Interviewer: The target is hemolysin-coregulated protein from Gammaproteobacteria: MAIYLDFEGIKGNVTAEGFEQCVEISAVEFGVKRPITMETGKMANREVGKPTLSTVTLTKTADNSVAALFKEAVSGSSGKKATLNFVRTGSDKVETFMEYALYDCLINHYRIVAVGDEEPQENISLSFSRCEITYKDHDATNKTGSPQRAGYDLAKATPL

The starting minibinder is: GLTREERIEGMKEQLQEEAREQFPPEMDAYIDELMDELDEDIRAKAEELLDAAPSGEEALARAYVRAQAMLYRRLYAREEASQ

In silico complex, binder last:
């Protein structure tokens, strides 16, 4: 498995067909929390609060995107689209099995750490206004399976 | 519907709640302080985007992202300094 980031206007060193110049990502963290209130003695349906989506946190080895990412982190203001492609490797083709699309992204945290003789590691956090997750089922019985999509739009406080 | 002022306040409340969930609870007081400190900047950007946008919902989403970036840049910097 590999993770390829397509960040608008930023080029990396990926050479895989269909993902040329994407940025290779080592780790992605994202989550959602939703408060659920359970109060003894209250007659009622369980109260479910509005979801809290974390920012997306990325870990990567430094590559040719360092300058562009740093510039976007210090001066970016117009919001960009960022797509994370989760791909299967080890065959003749690289095939996407999950896509995480983030809209109107700003980098809210940029950190680089270099230790000893290891390659520098970058940690990047993204704010976004909308996200969409697409999962593509790719088993032997359904090679082109119907995509499953879910998303959330912070402006409307609604699922997509 | 909600007024522009009410929508901006709702956005700020959502941001403050999200920040409390994202960062450790010992950051809560600092989050509250920063929300007060950044209030004018957040409102000014939200008004600018609302004035310029064809859709108020889209403008508020863009304002939220910028407000979050203002706040989170400060919160991450504080968190790293305490390590």
């Amino acid at each position: 498995m590999a993770i390829y980031l397509d960040f608008e206007g930023i080029k990396g060193n990926v050479t895989a067909e269909g993902f040329e110049q994407c940025v290779e990502i080592s780790a992605v963290e994202f989550g959602v929390k939703r408060p659920i209130t359970m109060e003894t003695g209250k007659m009622a349906n369980r109260e479910v609060g509005k979801p809290t989506l974390s920012t997306v946190t990325l870990t990567k080895t430094a590559d040719n995107s360092v300058a562009a990412l740093f510039k976007e982190a210090v001066s970016g203001s117009s919001g960009k689209k960022a797509t994370l492609n989760f791909v299967r490797t080890g065959s003749d083709k690289v095939e996407t099995f999950m896509e995480y699309a983030l809209y109107d992204c700003l980098i809210n945290h940029y950190r680089i750490v270099a230790v000893g003789d290891e390659e520098p590691q970058e940690n990047i956090s993204l704010s976004f206004s909308r996200c969409e997750i697409t999962y593509k089922d790719h088993d032997a019985t359904n090679k082109t399976g119907s995509p499953q999509r879910a998303g959330y739009d912070l402006a409307k406080a609604t699922p997509l | 519907g909600l007024t522009r002022e009410e929508r901006i306040e709702g956005m700020k409340e959502q941001l403050q709640e999200e920040a409390r969930e994202q960062f450790p609870p010992e950051m809560d007081a600092y989050i509250d302080e920063l929300m007060d400190e950044l209030d004018e900047d957040i409102r000014a950007k939200a008004e600018e985007l609302l004035d310029a946008a064809p859709s108020g919902e889209e403008a508020l989403a863009r304002a939220y992202v910028r407000a979050q970036a203002m706040l989170y840049r400060r919160l991450y910097a504080r968190e790293e300094a305490s390590q």

Designer: Every structure and binding effect here, however plausible, is computed rather than measured.

Interviewer: Is the binder's E57R, R66A, Y72F mutant predicted to be a poorer binder than the start?

Designer: Yes, poorer. It reverses a loop charge and strips a charge and a hydroxyl from helix 3. Neither design docks convincingly, so contacts cannot explain the difference. The start remains our template, the best design so far.

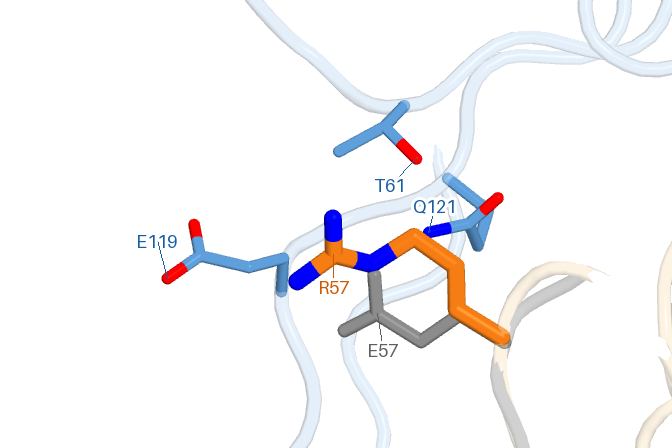
E57R, with the old binder overlaid on the new pose, near target T61, E119 and Q121 (old side chain gray, new orange, target blue). Throughout, dashed lines are the polar contacts of just the one model drawn; only those that persist from model to model count as bonds in the text.

Interviewer: Is V65T with Y76H expected to bind worse?

Designer: Yes, worse. Helix 3 gains a polar group at 65 and a smaller ring at 76, but still finds no reliable pose.

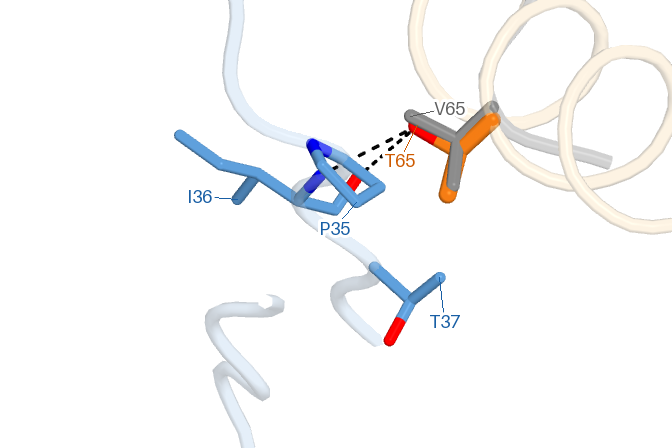
V65T, old binder overlaid on the new pose, near target P35, I36 and T37.

Interviewer: Is E57S with R73F favourable or unfavourable in the predictions?

Designer: Unfavourable. The loop loses an acid and helix 3 trades a positive charge for an aromatic ring. The placement stays too uncertain to suggest a reason.

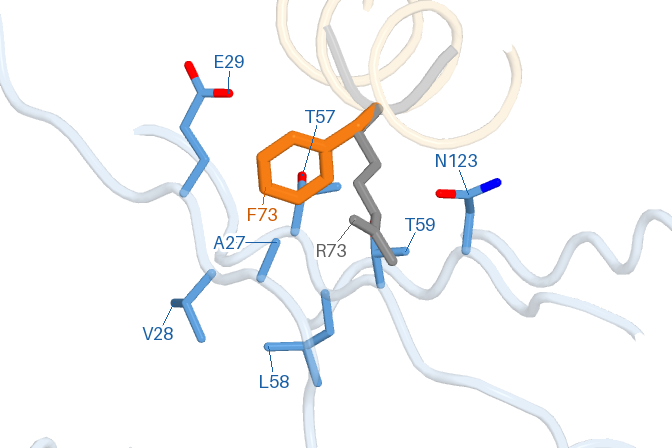
R73F, old binder overlaid on the new pose, near target A27 to E29, T57 to T59 and N123.

Interviewer: Is Y72F with Y76W a predicted upgrade?

Designer: No, a downgrade. Both helix 3 positions stay aromatic and lose their hydroxyls, with no dependable interface to interpret.

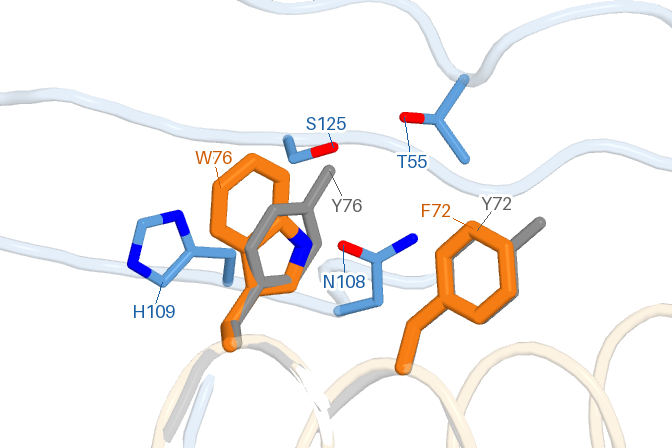
Y76W and Y72F near target T55, N108, H109 and S125.

Interviewer: Does E57Q with Y76L make a poorer binder in the model?

Designer: Yes, poorer. Neutralising the loop acid and replacing the helix 3 ring with leucine leaves the docking unresolved. The template stays unchanged.

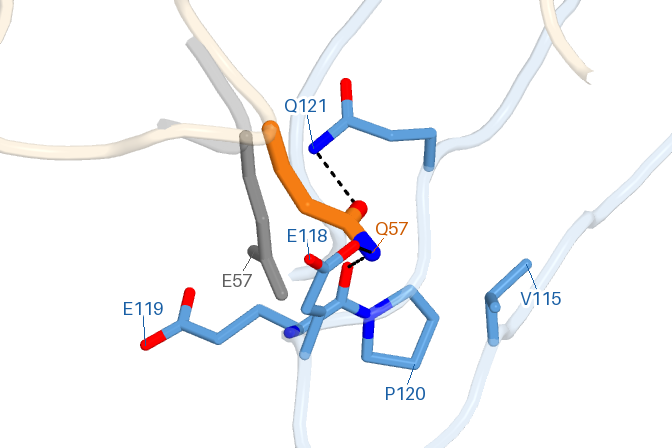
E57Q, old binder overlaid on the new pose, near target V115 and E118 to Q121.

Interviewer: Is E18Q with Q22E expected to bind worse?

Designer: No, better, and it becomes the template. Moving the negative charge one turn along helix 1 comes with a credible pose. Binder Q18 rests on target T52 and hydrogen-bonds to the L53 backbone. Binder E22 lies against target S54 and T55, hydrogen-bonding to both the backbone and side chain of T55. This loop seems to suit polar partners, though the mutations share the credit.

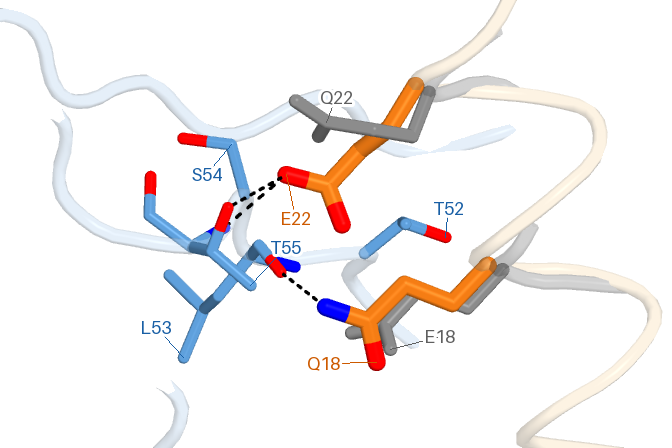
E18Q and Q22E beside target T52, L53, S54 and T55.

Interviewer: Which way do the predictions go for A61G with A69V?

Designer: Strongly favourable, so both carry forward. In helix 3, A69 touched target L106, while the larger V69 also reaches N108. A61 sat against target A155, whereas G61 only grazes it, D104 and S129. Binder L60 and Y64 gain contact with target A155 and L154 respectively, although binder R73 leaves N108. Perhaps less bulk at 61 and more at 69 seat the helix better.

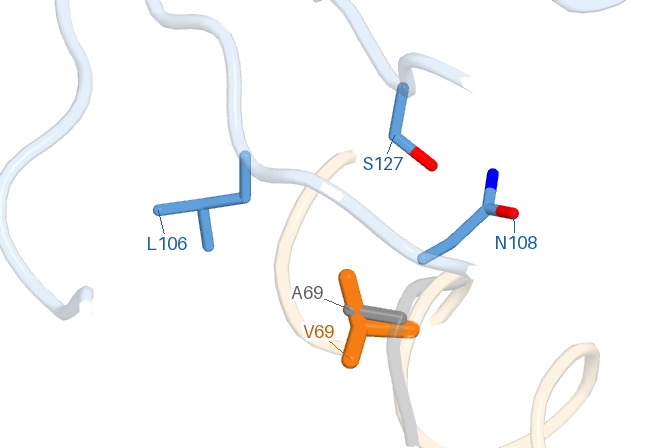
A69V beside target L106, N108 and S127.

Interviewer: Is G10W with R62M a predicted upgrade over that template?

Designer: Yes, an upgrade, and we keep both. G10 in helix 1 had no consistent contact, but tryptophan spreads over target A155, A157 and P159, plausibly burying nonpolar surface. Position 62 only brushes target D104 with either side chain. The gain comes despite binder L60 leaving A155 and binder E80 losing its salt bridge to target R111.

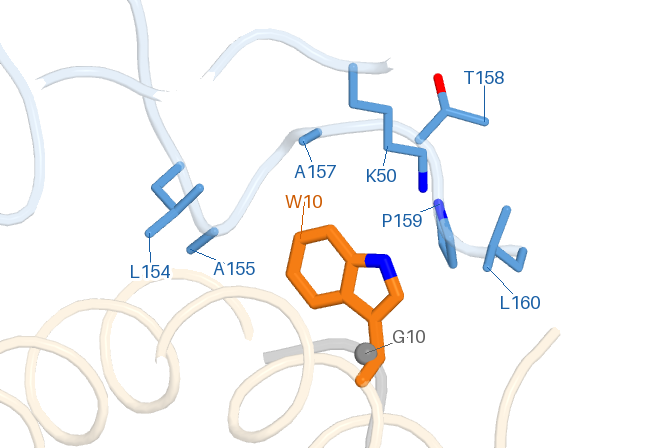
G10W near target K50, L154, A155 and A157 to L160.

Interviewer: Is the W10V, R73F mutant modelled as a poorer binder?

Designer: Yes, far poorer, with no trustworthy pose. Valine lacks the breadth of the ring that covered target A155, A157 and P159, and phenylalanine cannot make binder R73's hydrogen bond to the target A73 backbone. Either loss could matter.

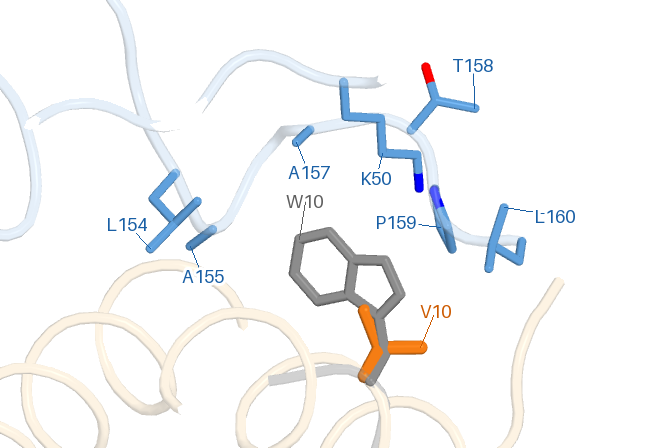
W10V, overlaid on the earlier design's pose, near target K50, L154, A155 and A157 to L160.

Interviewer: Would you expect W10G with V65A to bind worse?

Designer: Yes, much worse, and the docking becomes uncertain. The tryptophan goes, and alanine shortens the side chain that nestled among target L106, S127, F128 and S129. Earlier templates docked with G10, which casts suspicion on V65A, but this mutant does not isolate it.

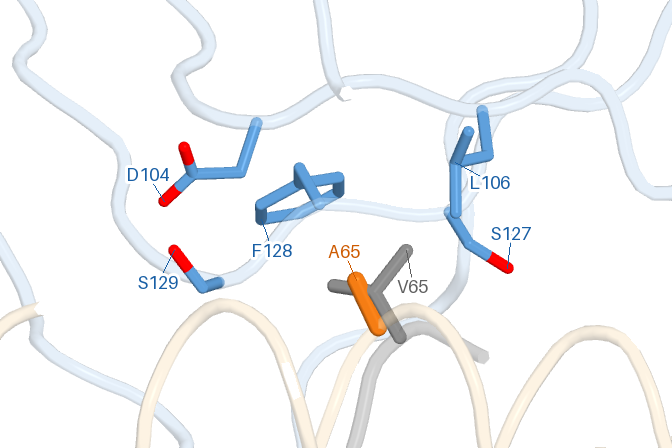
V65A near target D104, L106, S127, F128 and S129.

Interviewer: Are R7F, S55P and Y76H together computed to be favourable or unfavourable?

Designer: Favourable, giving a new template. Y76 lay against target H109 and S125, hydrogen-bonding to S125. Histidine keeps the H109 contact and bonds to N108 instead. F7 in helix 1 just skims target A155, where arginine had no steady contact, and loop position 55 still has no regular partner. Binder M62 now settles on target S78, G79 and D104, while binder R66 loses its salt bridge to D104. Y76H also appeared in an earlier, discarded mutant, so its own worth is uncertain.

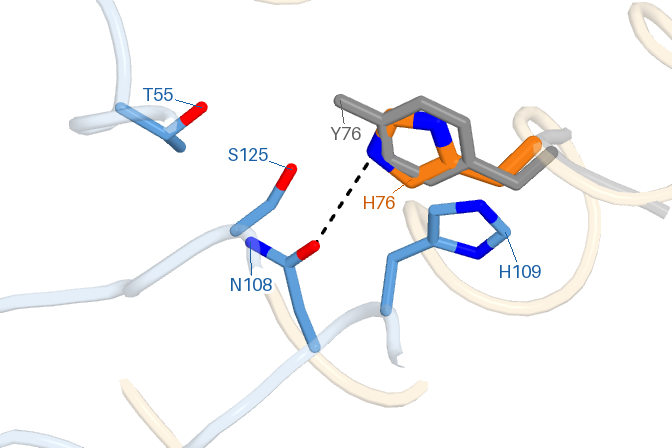
Y76H beside target T55, N108, H109 and S125.

Interviewer: Is G61A with V69A an upgrade in the model?

Designer: No, a downgrade. With both alanines restored, position 69 keeps target L106 but loses N108, while 61 makes the same faint contacts. Binder V65 gains target D104, but binder R73 loses its bond to target A73, and binder E21 swaps its salt bridge with target K33 for a backbone hydrogen bond. This supports keeping G61 and V69 as a pair.

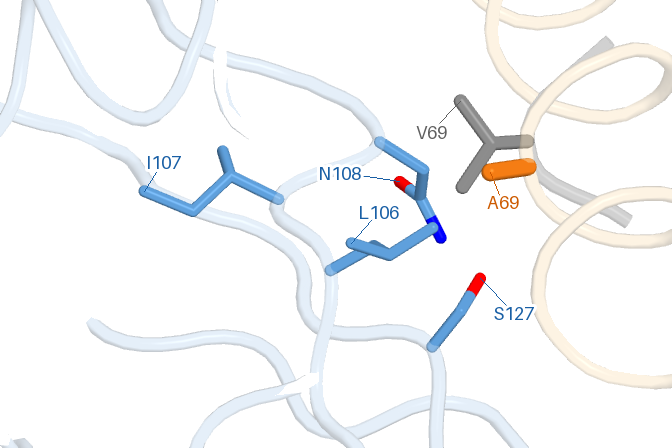
V69A near target L106, I107, N108 and S127.

Interviewer: Is the E22L, E80Q mutant predicted to be a poorer binder?

Designer: Yes, poorer. Leucine touches target T52 and S54 but cannot make glutamate's hydrogen bonds to T55, and binder Q18 loses its bond to target L53. In helix 3, E80 hydrogen-bonded to target H109 and had regained its salt bridge with R111, whereas neutral Q80 hardly reaches either. Both acids appear useful, though their effects are not separated.

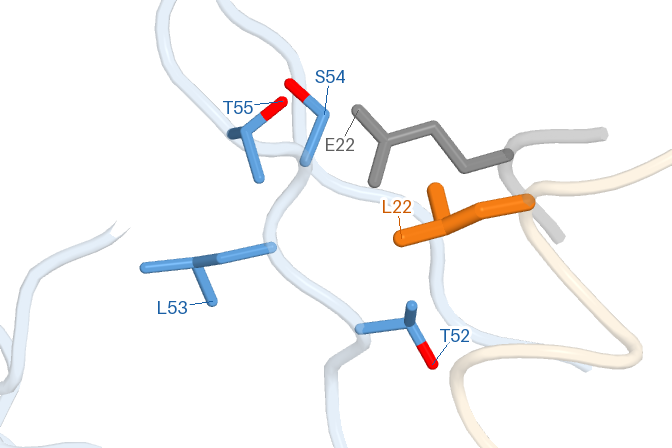
E22L beside target T52, L53, S54 and T55.

Interviewer: Is Q18W with G61Q expected to bind worse?

Designer: Yes, far worse, with no convincing placement. A bulky ring replaces the amide that sat on target T52 and bonded to the L53 backbone. Glutamine adds a long side chain where glycine lay near target D104, S129 and A155. Crowding at either site is plausible.

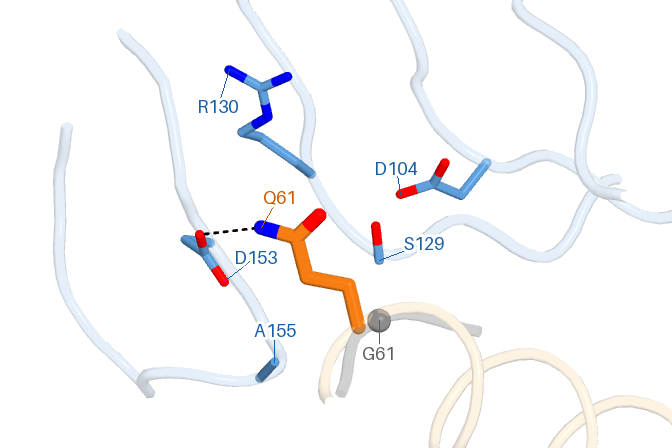
G61Q near target D104, S129, R130, D153 and A155.

Interviewer: How do the predictions judge V65M with R73H?

Designer: Very unfavourable, and the pose is no longer reliable. Methionine may fit poorly where compact valine met target L106 and S127 to S129. Histidine is probably too short to copy binder R73, which bonded to the target A73 backbone and leaned on N108. Neither mutation can be blamed alone.

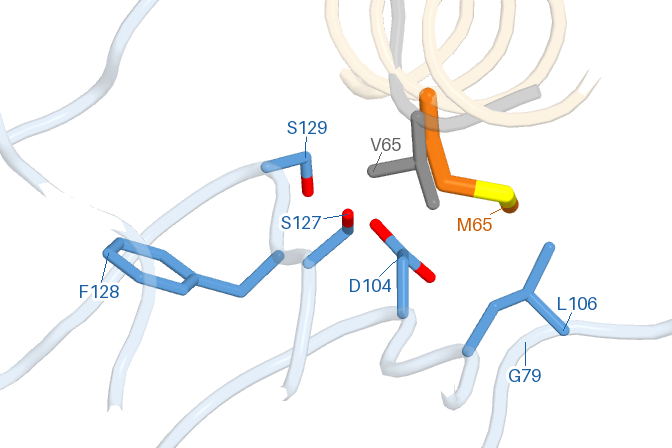
V65M near target G79, D104, L106, S127, F128 and S129.

Interviewer: Which design comes out best overall?

Designer: The template carrying R7F, G10W, E18Q, Q22E, S55P, A61G, R62M, A69V and Y76H. It has a confident modelled interface and is predicted to bind far better than the start: GLTREEFIEWMKEQLQEQAREEFPPEMDAYIDELMDELDEDIRAKAEELLDAAPPGEEALGMAYVRAQVMLYRRLHAREEASQ

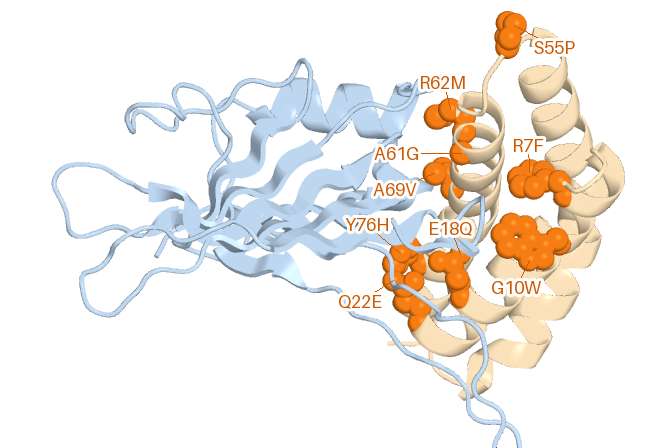
The whole final complex, target pale blue and binder pale orange, with side chains that differ from the start as orange spheres.

Interviewer: What does this target want from a binder?

Designer: The predictions favour a nonpolar centre with polar contacts around it. On helix 3, compact V65 and V69 cover target L106, with tiny G61 nearby. M62 meets target S78, G79 and D104, Y64 lies on target L154 and A155, and Y72 on target T55 and N108. Helix 1 adds the broad W10 ring over target A155 and A157.

Among the polar contacts, binder Q18 and E22 hydrogen-bond to the target's L53 to T55 loop, and long R66 and R73 reach the target backbone at S77 and A73. Binder Q68 and H76 bond to target S127 and N108, while acidic E21 and E80 pair with target K33 and R111.

Because the mutations came in groups, the cautions are tentative. The predictions favour avoiding bulk at 18 and 61, smaller residues at 10 and 69, replacements for V65 or R73, and loss of the acids at 22 and 80.